# Mutations in a minibinder against a bacterial DUF6916 domain-containing protein

The target was a DUF6916 domain-containing protein from Bacteria.

Target sequence: MQFFRLDHFAGHLNETFRVEIDQMSTPFVLVEARPLPYQPVAGMVREPFSLLFRHESAVLFPQRTYTMRHDGVGEFGIFLVPIARDRDGFIYQALFN

Starting binder sequence: DILFFFKKQKYSKDPKQFFGLFLELLFADDEEEREKLKEKLKKKRKKLTEKEKEELYNIIKKIITEDSEFEGEEEYFLKILDEVLSQ

A model of the two together, with the target as the first chain:
Amino acid sequence: MQFFRLDHFAGHLNETFRVEIDQMSTPFVLVEARPLPYQPVAGMVREPFSLLFRHESAVLFPQRTYTMRHDGVGEFGIFLVPIARDRDGFIYQALFN
Amino acid sequence: DILFFFKKQKYSKDPKQFFGLFLELLFADDEEEREKLKEKLKKKRKKLTEKEKEELYNIIKKIITEDSEFEGEEEYFLKILDEVLSQ
């Protein structure tokens, strides 16, 4: 499985994905899946999209590629960037293009 | 209860990655980690437009000055912000 599309994730809104952090399975909830605006270019193989995940913790995890798992999607590498904070935790964005 | 967002509707990664690195700096536990993050921020800055730098400055300054998490440290973090966004 080399390419993800938005529809691989859109049906799992508000579901828990698991991220491996220091040999622990850490819950990240998918809170947004949306297409991104783009201009078509030669060689583009999919419409770009954005995912937002929420993790309840006082600890901010650094931007890097994490191993993420979900029974309906599988196991995959995903680059997460913290982009927001709320009362209960942090929100991370993944971009697929 | 503080909520801050850096959302762009375009899929431009450089301002978001800069913002994420600055968040890492704000919540870092020691000075060695903070110094490493400053260097990463200065490298990422070179990929930003002047408009993006201005937007990032305004958003991050608002976070530093308005979030009670950083009360008492505002001048310290504002100096870091100036350092990493200046030429």
């Amino acid at each position: 499985m080399q390419f993800f599309r938005l529809d691989h994730f859109a049906g799992h809104l508000n579901e828990t994905f698991r991220v491996e952090i220091d040999q622990m399975s850490t819950p990240f909830v998918l809170v947004e899946a949306r297409p991104l605006p783009y201009q078509p270019v030669a060689g583009m193989v999919r419409e770009p999209f954005s995912l937002l995940f929420r993790h309840e913790s006082a600890v901010l995890f650094p931007q890097r590629t994490y191993t993420m798992r979900h029974d309906g999607v599988g196991e995959f590498g995903i680059f997460l960037v913290p982009i927001a904070r709320d009362r209960d935790g942090f929100i991370y964005q993944a971009l697929f293009n | 209860d503080i909520l801050f967002f850096f959302k762009k509707q375009k899929y431009s990664k450089d301002p978001k990655q800069f913002f994420g690195l600055f968040l890492e700096l704000l919540f870092a536990d020691d000075e060695e980690e903070r110094e490493k993050l400053k260097e990463k921020l200065k490298k990422k800055r070179k990929k930003l437009t002047e408009k993006e730098k201005e937007e990032l400055y305004n958003i991050i300054k608002k976070i530093i000055t308005e979030d009670s998490e950083f009360e008492g440290e505002e001048e310290y973090f504002l100096k870091i912000l100036d350092e990493v966004l200046s030429q």

All structures and binding outcomes described here came from computation, not from experiment.

## Lys16 to Val and Phe27 to Tyr

Changing Lys16 to Val and Phe27 to Tyr, both in the binder's first helix, gave a mutant that scored far above the starting design. Lys16 had hydrogen-bonded to target Gln93 and lain against Leu95, whereas the small, nonpolar valine rested on target Val81. Tyr27 kept the phenylalanine's contacts with target Leu60, Arg85 and Phe90 and added a hydrogen bond to Arg85, although binder Asp67 lost its salt bridge to that arginine. Either mutation could have driven the gain. This mutant became the parent, the best design so far and the basis for further mutation.

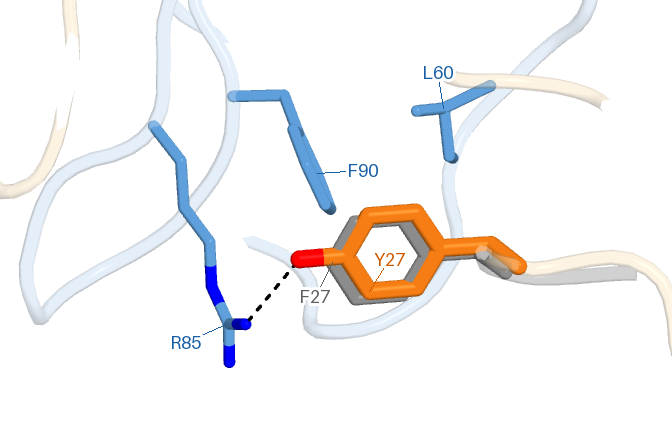
Phe27 to Tyr, with the old side chain in gray, the new one in orange, and target Leu60, Arg85 and Phe90 in blue. In every panel, a dashed line is a polar contact in that particular model; some don't hold up in repeat predictions, and the text doesn't count them.

## Asp1 to Thr and Tyr27 to Asp

The mutant with Asp1 to Thr at the N-terminus and Tyr27 to Asp scored far below the parent. Thr1 made closer contact with target Asp86 and Arg87, but Asp27 reached only Leu60, giving up Arg85 and Phe90. A short, charged side chain was probably a poor substitute for a ring on this partly hydrophobic patch.

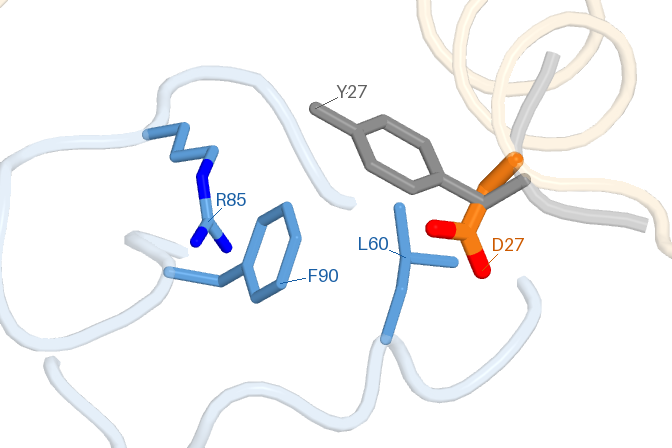
Tyr27 to Asp beside target Leu60, Arg85 and Phe90.

## Ile2 to Val, Phe4 to Asp and Gly20 to Met

Together, Ile2 to Val, Phe4 to Asp and Gly20 to Met badly underperformed in silico, and no reliable complex was predicted. In the parent, Ile2 and Gly20 only grazed the target. Phe4, in the binder's first strand, lay against target Ala84 and Arg85 and shared a backbone hydrogen bond with the latter. Aspartate, which favors strands poorly, may have undone this pairing, or methionine may have crowded the helix face.

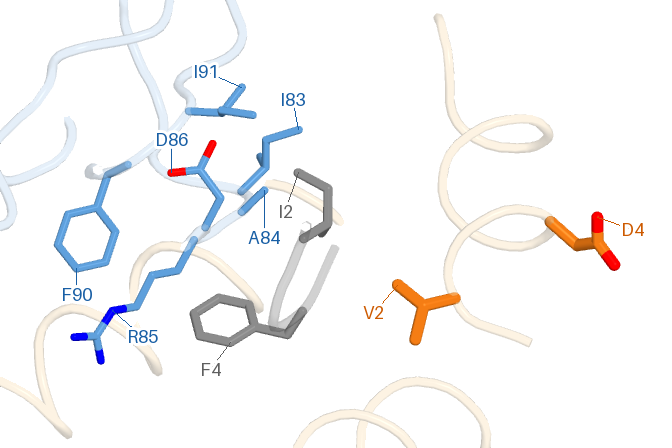
Ile2 to Val and Phe4 to Asp, overlaid on the parent's pose near target Ala84, Arg85 and Asp86.

## Lys10 to Arg, Lys13 to Phe and Gln17 to Tyr

A far weaker binder was expected from Lys10 to Arg, Lys13 to Phe and Gln17 to Tyr. Loop residue Lys10 had rested on target Pro37. In the first helix, Lys13 had brushed target Leu95, and Gln17 had contacted Gln63 and Phe79. The new rings may have been too bulky, but the mutant could not be placed reliably enough to tell.

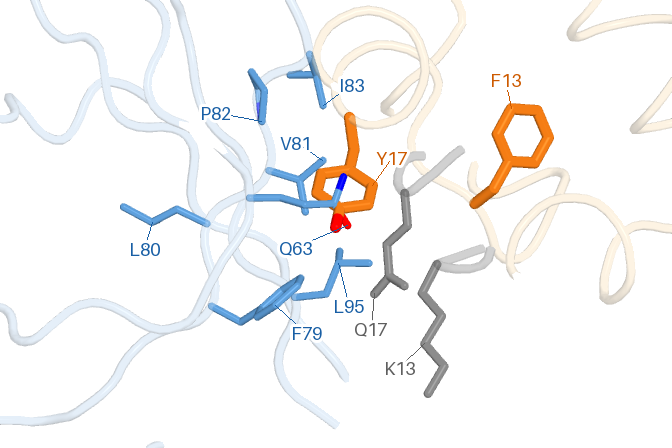
Gln17 to Tyr and Lys13 to Phe, overlaid on the parent's pose near target Gln63, Phe79 and Leu95.

## Lys13 to Tyr, Val16 to Thr and Leu21 to Glu

Three first-helix mutations, Lys13 to Tyr, Val16 to Thr and Leu21 to Glu, scored far below the parent, leaving the binding mode uncertain. Val16 had contacted target Val81, and Leu21 had lain against target Gln63. Making both more polar plausibly weakened the helix's packing, though a ring at position 13 was again a possible cause.

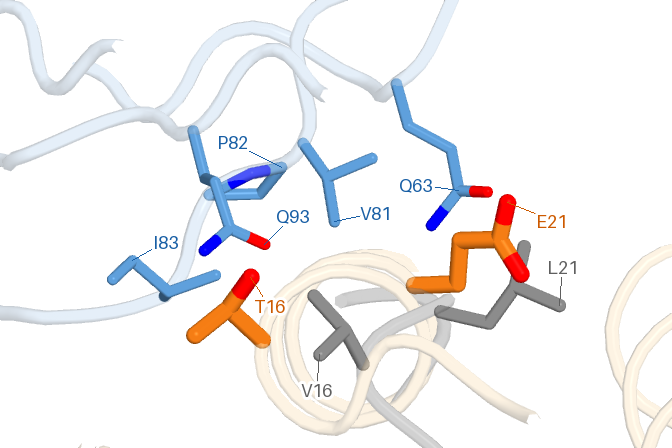
Val16 to Thr and Leu21 to Glu, overlaid on the parent's pose near target Val81 and Gln63.

## Lys7 to Trp and Gln17 to Ala

With Lys7 to Trp in the loop after the first strand and Gln17 to Ala, the mutant underperformed in silico. Lys7 had formed a salt bridge with target Glu32, despite the nearby positive charge of Arg34; tryptophan only skimmed target Ile83 and Gln93. Ala17 kept the backbone hydrogen bond to target Gln63 but lost the packing against Gln63 and Phe79. Either loss could have contributed.

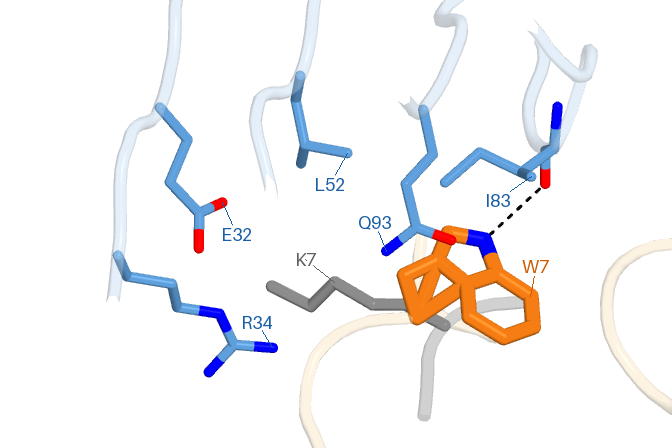
Lys7 to Trp among target Glu32, Arg34, Ile83 and Gln93.

## Lys8 to Ala and Gln9 to His

The neighboring loop mutations Lys8 to Ala and Gln9 to His outperformed the parent in silico. Position 8 exchanged a backbone hydrogen bond to target Arg34 for packing against Ile83 and Gln93. His9 lay against Arg34 and hydrogen-bonded to it, where glutamine had made only glancing contact. Binder Phe6 also settled onto target Ile83, while binder Tyr11 lost contacts. The small alanine may have let the loop sit closer to the target's strands. Both mutations were carried forward.

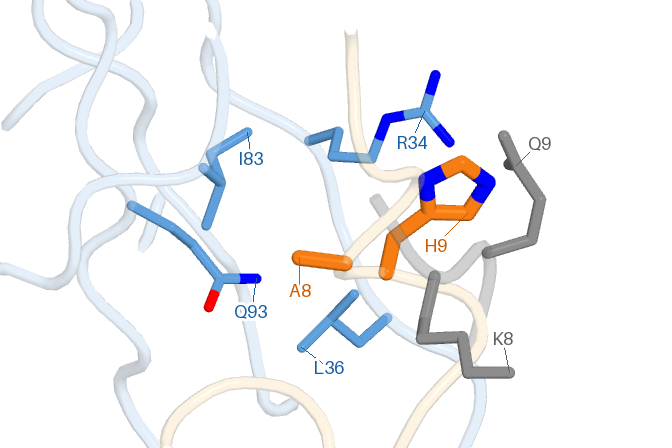
Gln9 to His and Lys8 to Ala beside target Arg34, Ile83 and Gln93.

## Phe5 to Met and Phe19 to Leu

Combining Phe5 to Met in the first strand with Phe19 to Leu in the first helix was expected to give a much weaker binder. Phe5 had spanned target Leu52, Ile83 and Ala84, but methionine reached only Ala84. Leu19 still touched Ile83. Flexible or smaller side chains probably covered this hydrophobic surface less well than the rings had.

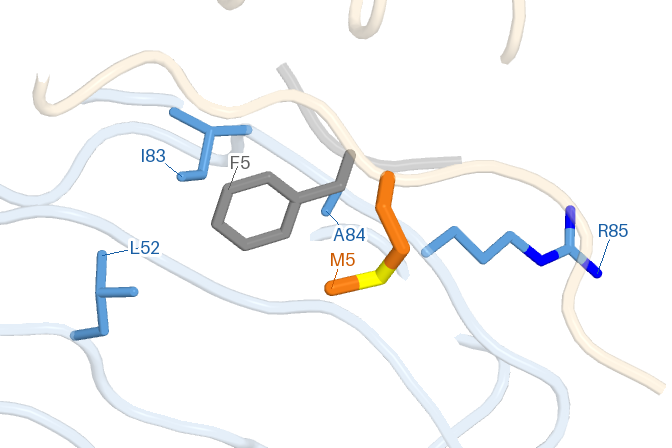
Phe5 to Met beside target Leu52, Ile83 and Ala84.

## Phe4 to Gln, Phe5 to Thr and Ala8 to Arg

The mutant carrying Phe4 to Gln, Phe5 to Thr and Ala8 to Arg scored far below the parent. None of the new residues stayed in contact with the target, and the backbone hydrogen bonds from binder Asp1 to target Arg87 and from binder Leu3 to target Arg85 disappeared. The strand pairing apparently needed support from nonpolar side chains.

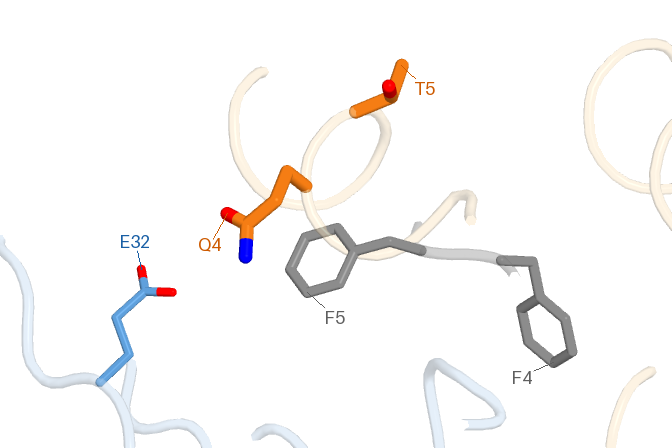
Phe4 to Gln and Phe5 to Thr, with the parent overlaid on the new pose and target Glu32 shown.

## Phe19 to Tyr, Leu21 to Val and Glu69 to Gly

Phe19 to Tyr, Leu21 to Val and Glu69 to Gly together underperformed by a wide margin in silico. Tyr19 stayed on target Ile83 and added a hydrogen bond to its backbone. However, the shorter Val21 scarcely reached target Gln63, and glycine removed the salt bridge from loop residue Glu69 to target Arg85. Binder Phe4 also lost its backbone bond to Arg85. These losses seemed to outweigh the new bond.

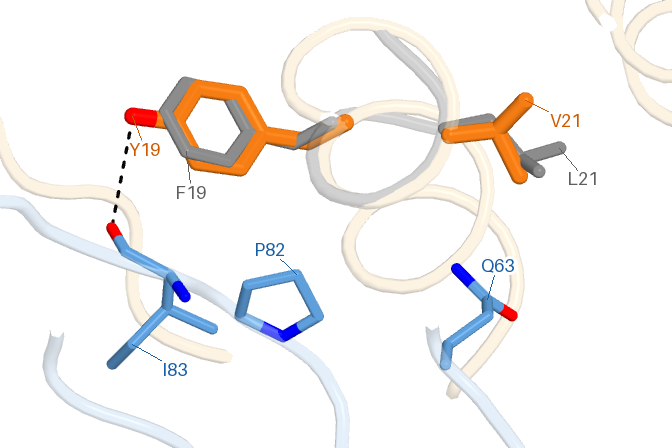
Phe19 to Tyr and Leu21 to Val beside target Ile83, Pro82 and Gln63.

## Phe5 to Tyr and Glu69 to Gln

A weaker binder was expected when Phe5 to Tyr was paired with Glu69 to Gln. Tyr5 touched target Ala84 but neither Leu52 nor Ile83. The neutral Gln69 offered target Arg85 a hydrogen bond in place of a salt bridge. Reduced packing and the lost charge were both plausible causes, and a regained salt bridge from binder Lys7 to target Glu32 did not make up the difference.

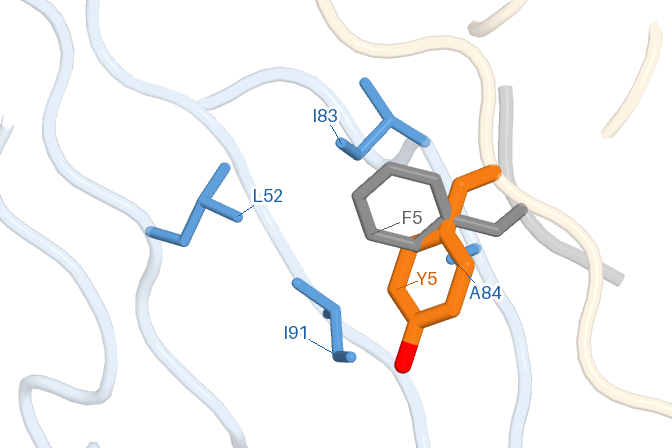
Phe5 to Tyr near target Leu52, Ile83, Ala84 and Ile91.

## Phe4 to His and Glu69 to Lys

Mutating Phe4 to His and Glu69 to Lys left the design scoring far below the parent. Both positions lost their hold on target Arg85, and the backbone bonds of binder Asp1 and Leu3 broke as well. Histidine's more polar ring may have supported the strand poorly, while lysine would be expected to repel the arginine.

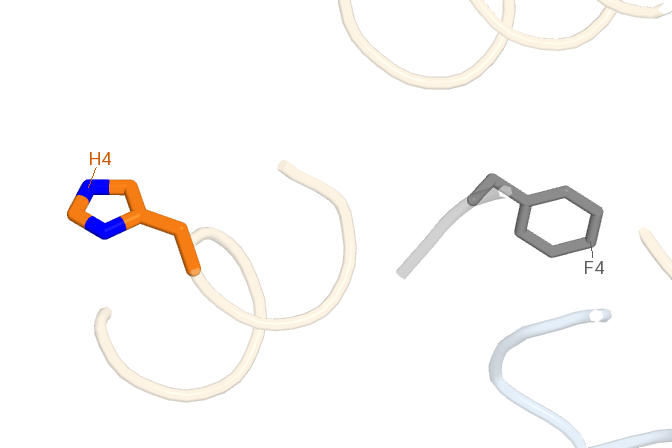
Phe4 to His, with the parent overlaid on the new pose and no target residue near enough to show.

## Asp1 to Gln and Glu24 to Val

The Asp1 to Gln and Glu24 to Val mutant scored below the parent. Gln1 kept the backbone bond to target Arg87 and added packing there. In the first helix, Val24 still lay against target Leu60 and Pro62 but could not replace the glutamate's hydrogen bond to the backbone of target Gln63, the likeliest source of the decline.

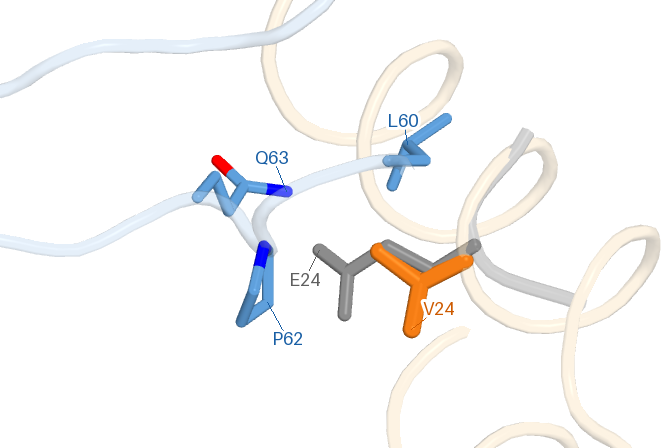
Glu24 to Val beside target Leu60, Pro62 and Gln63.

## Asp1 to Leu and Ala8 to Asn

Asp1 to Leu with Ala8 to Asn underperformed severely in silico and yielded no dependable model of the complex. Asp1 had bonded to target Arg87 through its backbone, and Ala8 had fitted against target Ile83 and Gln93. The larger, polar asparagine may have suited that spot poorly, though no contacts were available to confirm this.

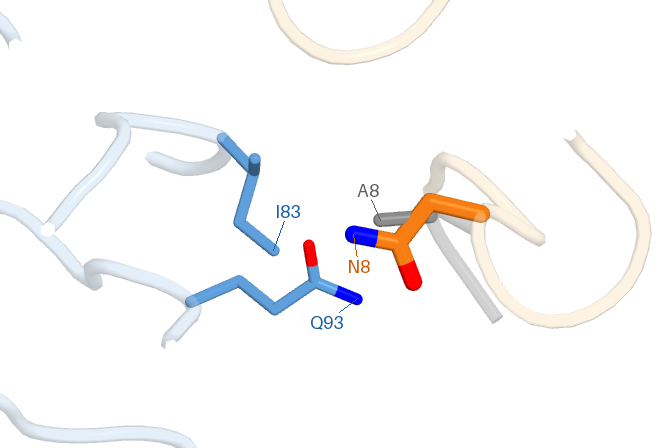
Ala8 to Asn, overlaid on the parent's pose beside target Ile83 and Gln93.

## Phe5 to Tyr, Ala8 to Leu and Leu23 to Ala

The combination of Phe5 to Tyr, Ala8 to Leu and Leu23 to Ala was expected to be a weaker binder. Tyr5 kept target Ile83 and Ala84 but lost Leu52, and the bulkier Leu8 only brushed Gln93. In the first helix, Leu23 had covered target Leu60, Pro82 and Ile83, whereas alanine hardly reached Leu60. The result probably reflected this overall thinning of hydrophobic contact.

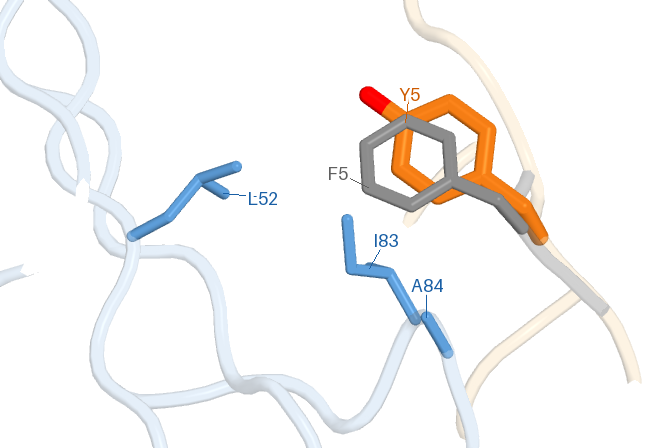
Phe5 to Tyr against target Leu52, Ile83 and Ala84.

## Leu3 to Lys, Phe19 to Ile and Tyr27 to Ala

With Leu3 to Lys, Phe19 to Ile and Tyr27 to Ala, the design scored far below the parent, and its position on the target was unresolved. Strand residue Leu3 had lain against target Arg85 and Asp86, so lysine would bring a positive charge close to the arginine. The other mutations removed the rings covering target Ile83, Leu60 and Phe90. Any of these could have been responsible.

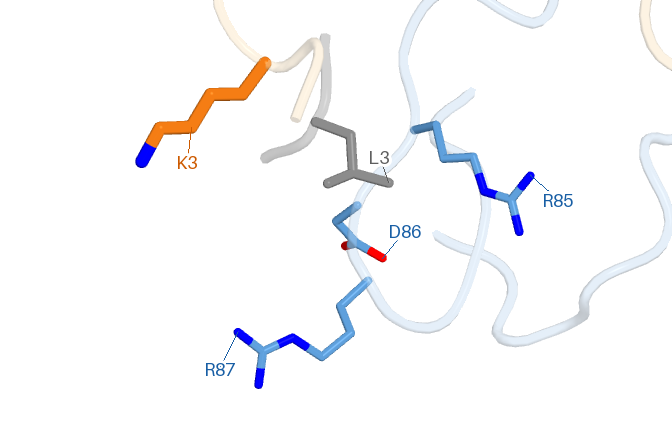
Leu3 to Lys, overlaid on the parent's pose beside target Arg85, Asp86 and Arg87.

## Asp1 to Ser, Phe5 to Tyr and Glu54 to Lys

Asp1 to Ser, Phe5 to Tyr and Glu54 to Lys together scored above the parent. Ser1 preserved the backbone bond to target Arg87. Tyr5 lost target Ile83 but kept Ala84 and, unlike in the earlier tyrosine mutants, Leu52. Position 54, in the third helix, made no lasting target contact before or after. The contacts did not explain the gain, and the effect of Tyr5 could not be separated from those of its companions. All three mutations entered the parent.

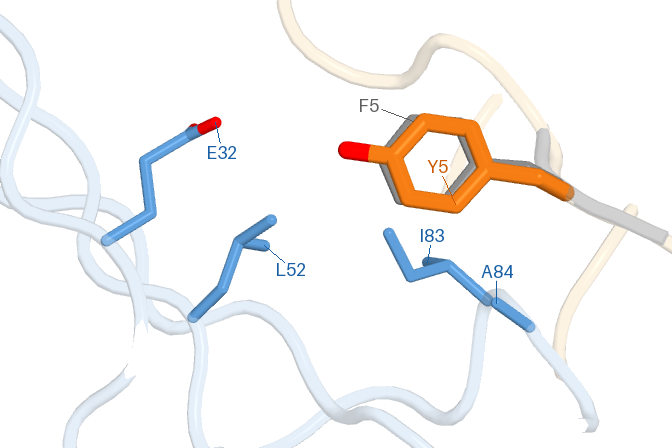
Phe5 to Tyr near target Glu32, Leu52, Ile83 and Ala84.

## Ser1 to Tyr, His9 to Asp and Glu69 to Asp

The mutant with Ser1 to Tyr, His9 to Asp and Glu69 to Asp underperformed in silico. Tyr1 lay against target Arg87 without the backbone bond, and Asp9 left target Arg34 despite their opposite charges. Asp69 retained the salt bridge to target Arg85. Binder Phe4 lost its backbone bond to Arg85, and binder Phe6 and Ala8 no longer packed against target Ile83, suggesting a loosened strand and loop.

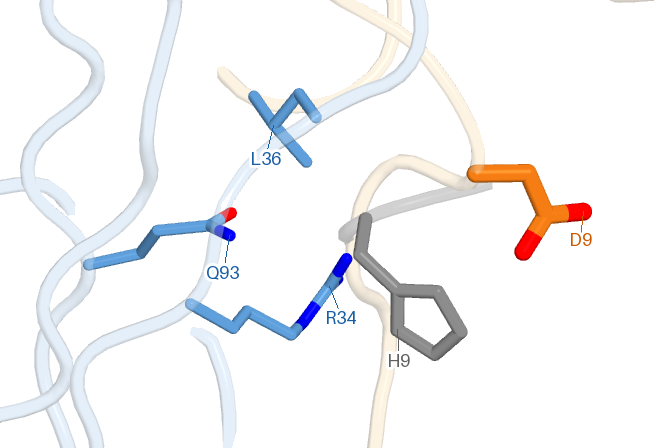
His9 to Asp near target Arg34, Leu36 and Gln93.

## Phe19 to Met and Leu23 to Ile

A much weaker binder was expected from Phe19 to Met and Leu23 to Ile. Ile23 kept the leucine's contacts with target Leu60, Pro82 and Ile83, but Met19 no longer held Ile83, and binder Tyr5 slipped off target Leu52. The phenyl ring may have braced the helix and strand together, although isoleucine's lower helix propensity could also have mattered.

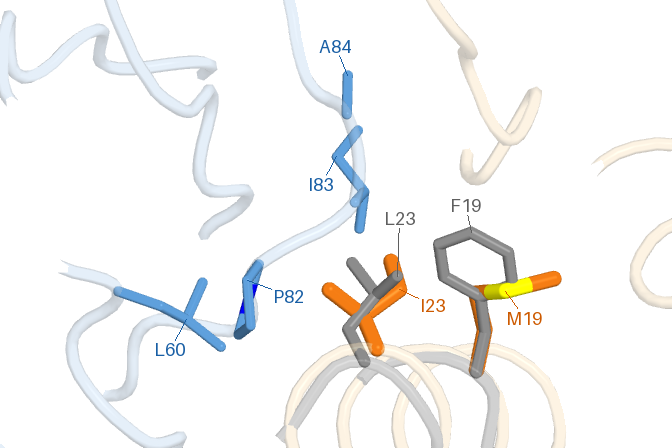
Leu23 to Ile and Phe19 to Met beside target Leu60, Pro82 and Ile83.

## Final design and the target's preferences

The best design combined Asp1 to Ser, Phe5 to Tyr, Lys8 to Ala, Gln9 to His, Lys16 to Val, Phe27 to Tyr and Glu54 to Lys. It scored far above the starting design, and its interface was predicted with confidence.

Final binder sequence: SILFYFKAHKYSKDPVQFFGLFLELLYADDEEEREKLKEKLKKKRKKLTEKEKKELYNIIKKIITEDSEFEGEEEYFLKILDEVLSQ

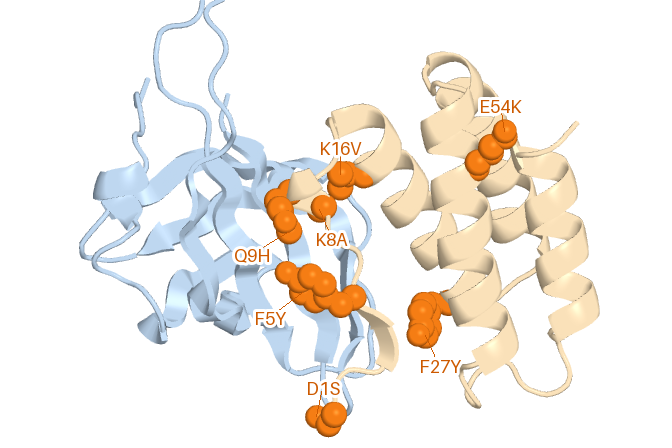
The final complex, with the target in pale blue, the binder in pale orange and side chains that differ from the start as orange spheres.

The predictions favored a binder strand paired through backbone hydrogen bonds with the target segment from Ile83 to Arg87, supported by Leu3, Phe4 and an aromatic residue at position 5. In the following loop, they favored a small residue at position 8 against target Ile83 and histidine at position 9 against target Arg34.

Along the first helix, the preferred arrangement placed nonpolar Val16, Phe19 and Leu23 over target Val81, Pro82 and Ile83, with Tyr27 on target Leu60 and Phe90. The hydrogen bond from Tyr27 to target Arg85 was absent from the final model, so the ring appeared to be its more lasting contribution. Binder Gln17, Leu21 and Glu24 surrounded target Gln63, and an acidic residue at position 69 paired with target Arg85.

Because mutations always came in combination, these preferences remained inferences. The predictions argued against polar replacements for Leu3 or Phe4, nonaromatic residues at positions 5 and 27, any tested substitute for Phe19, enlarging Ala8, shrinking Leu23, and removing the negative charge at position 24 or 69.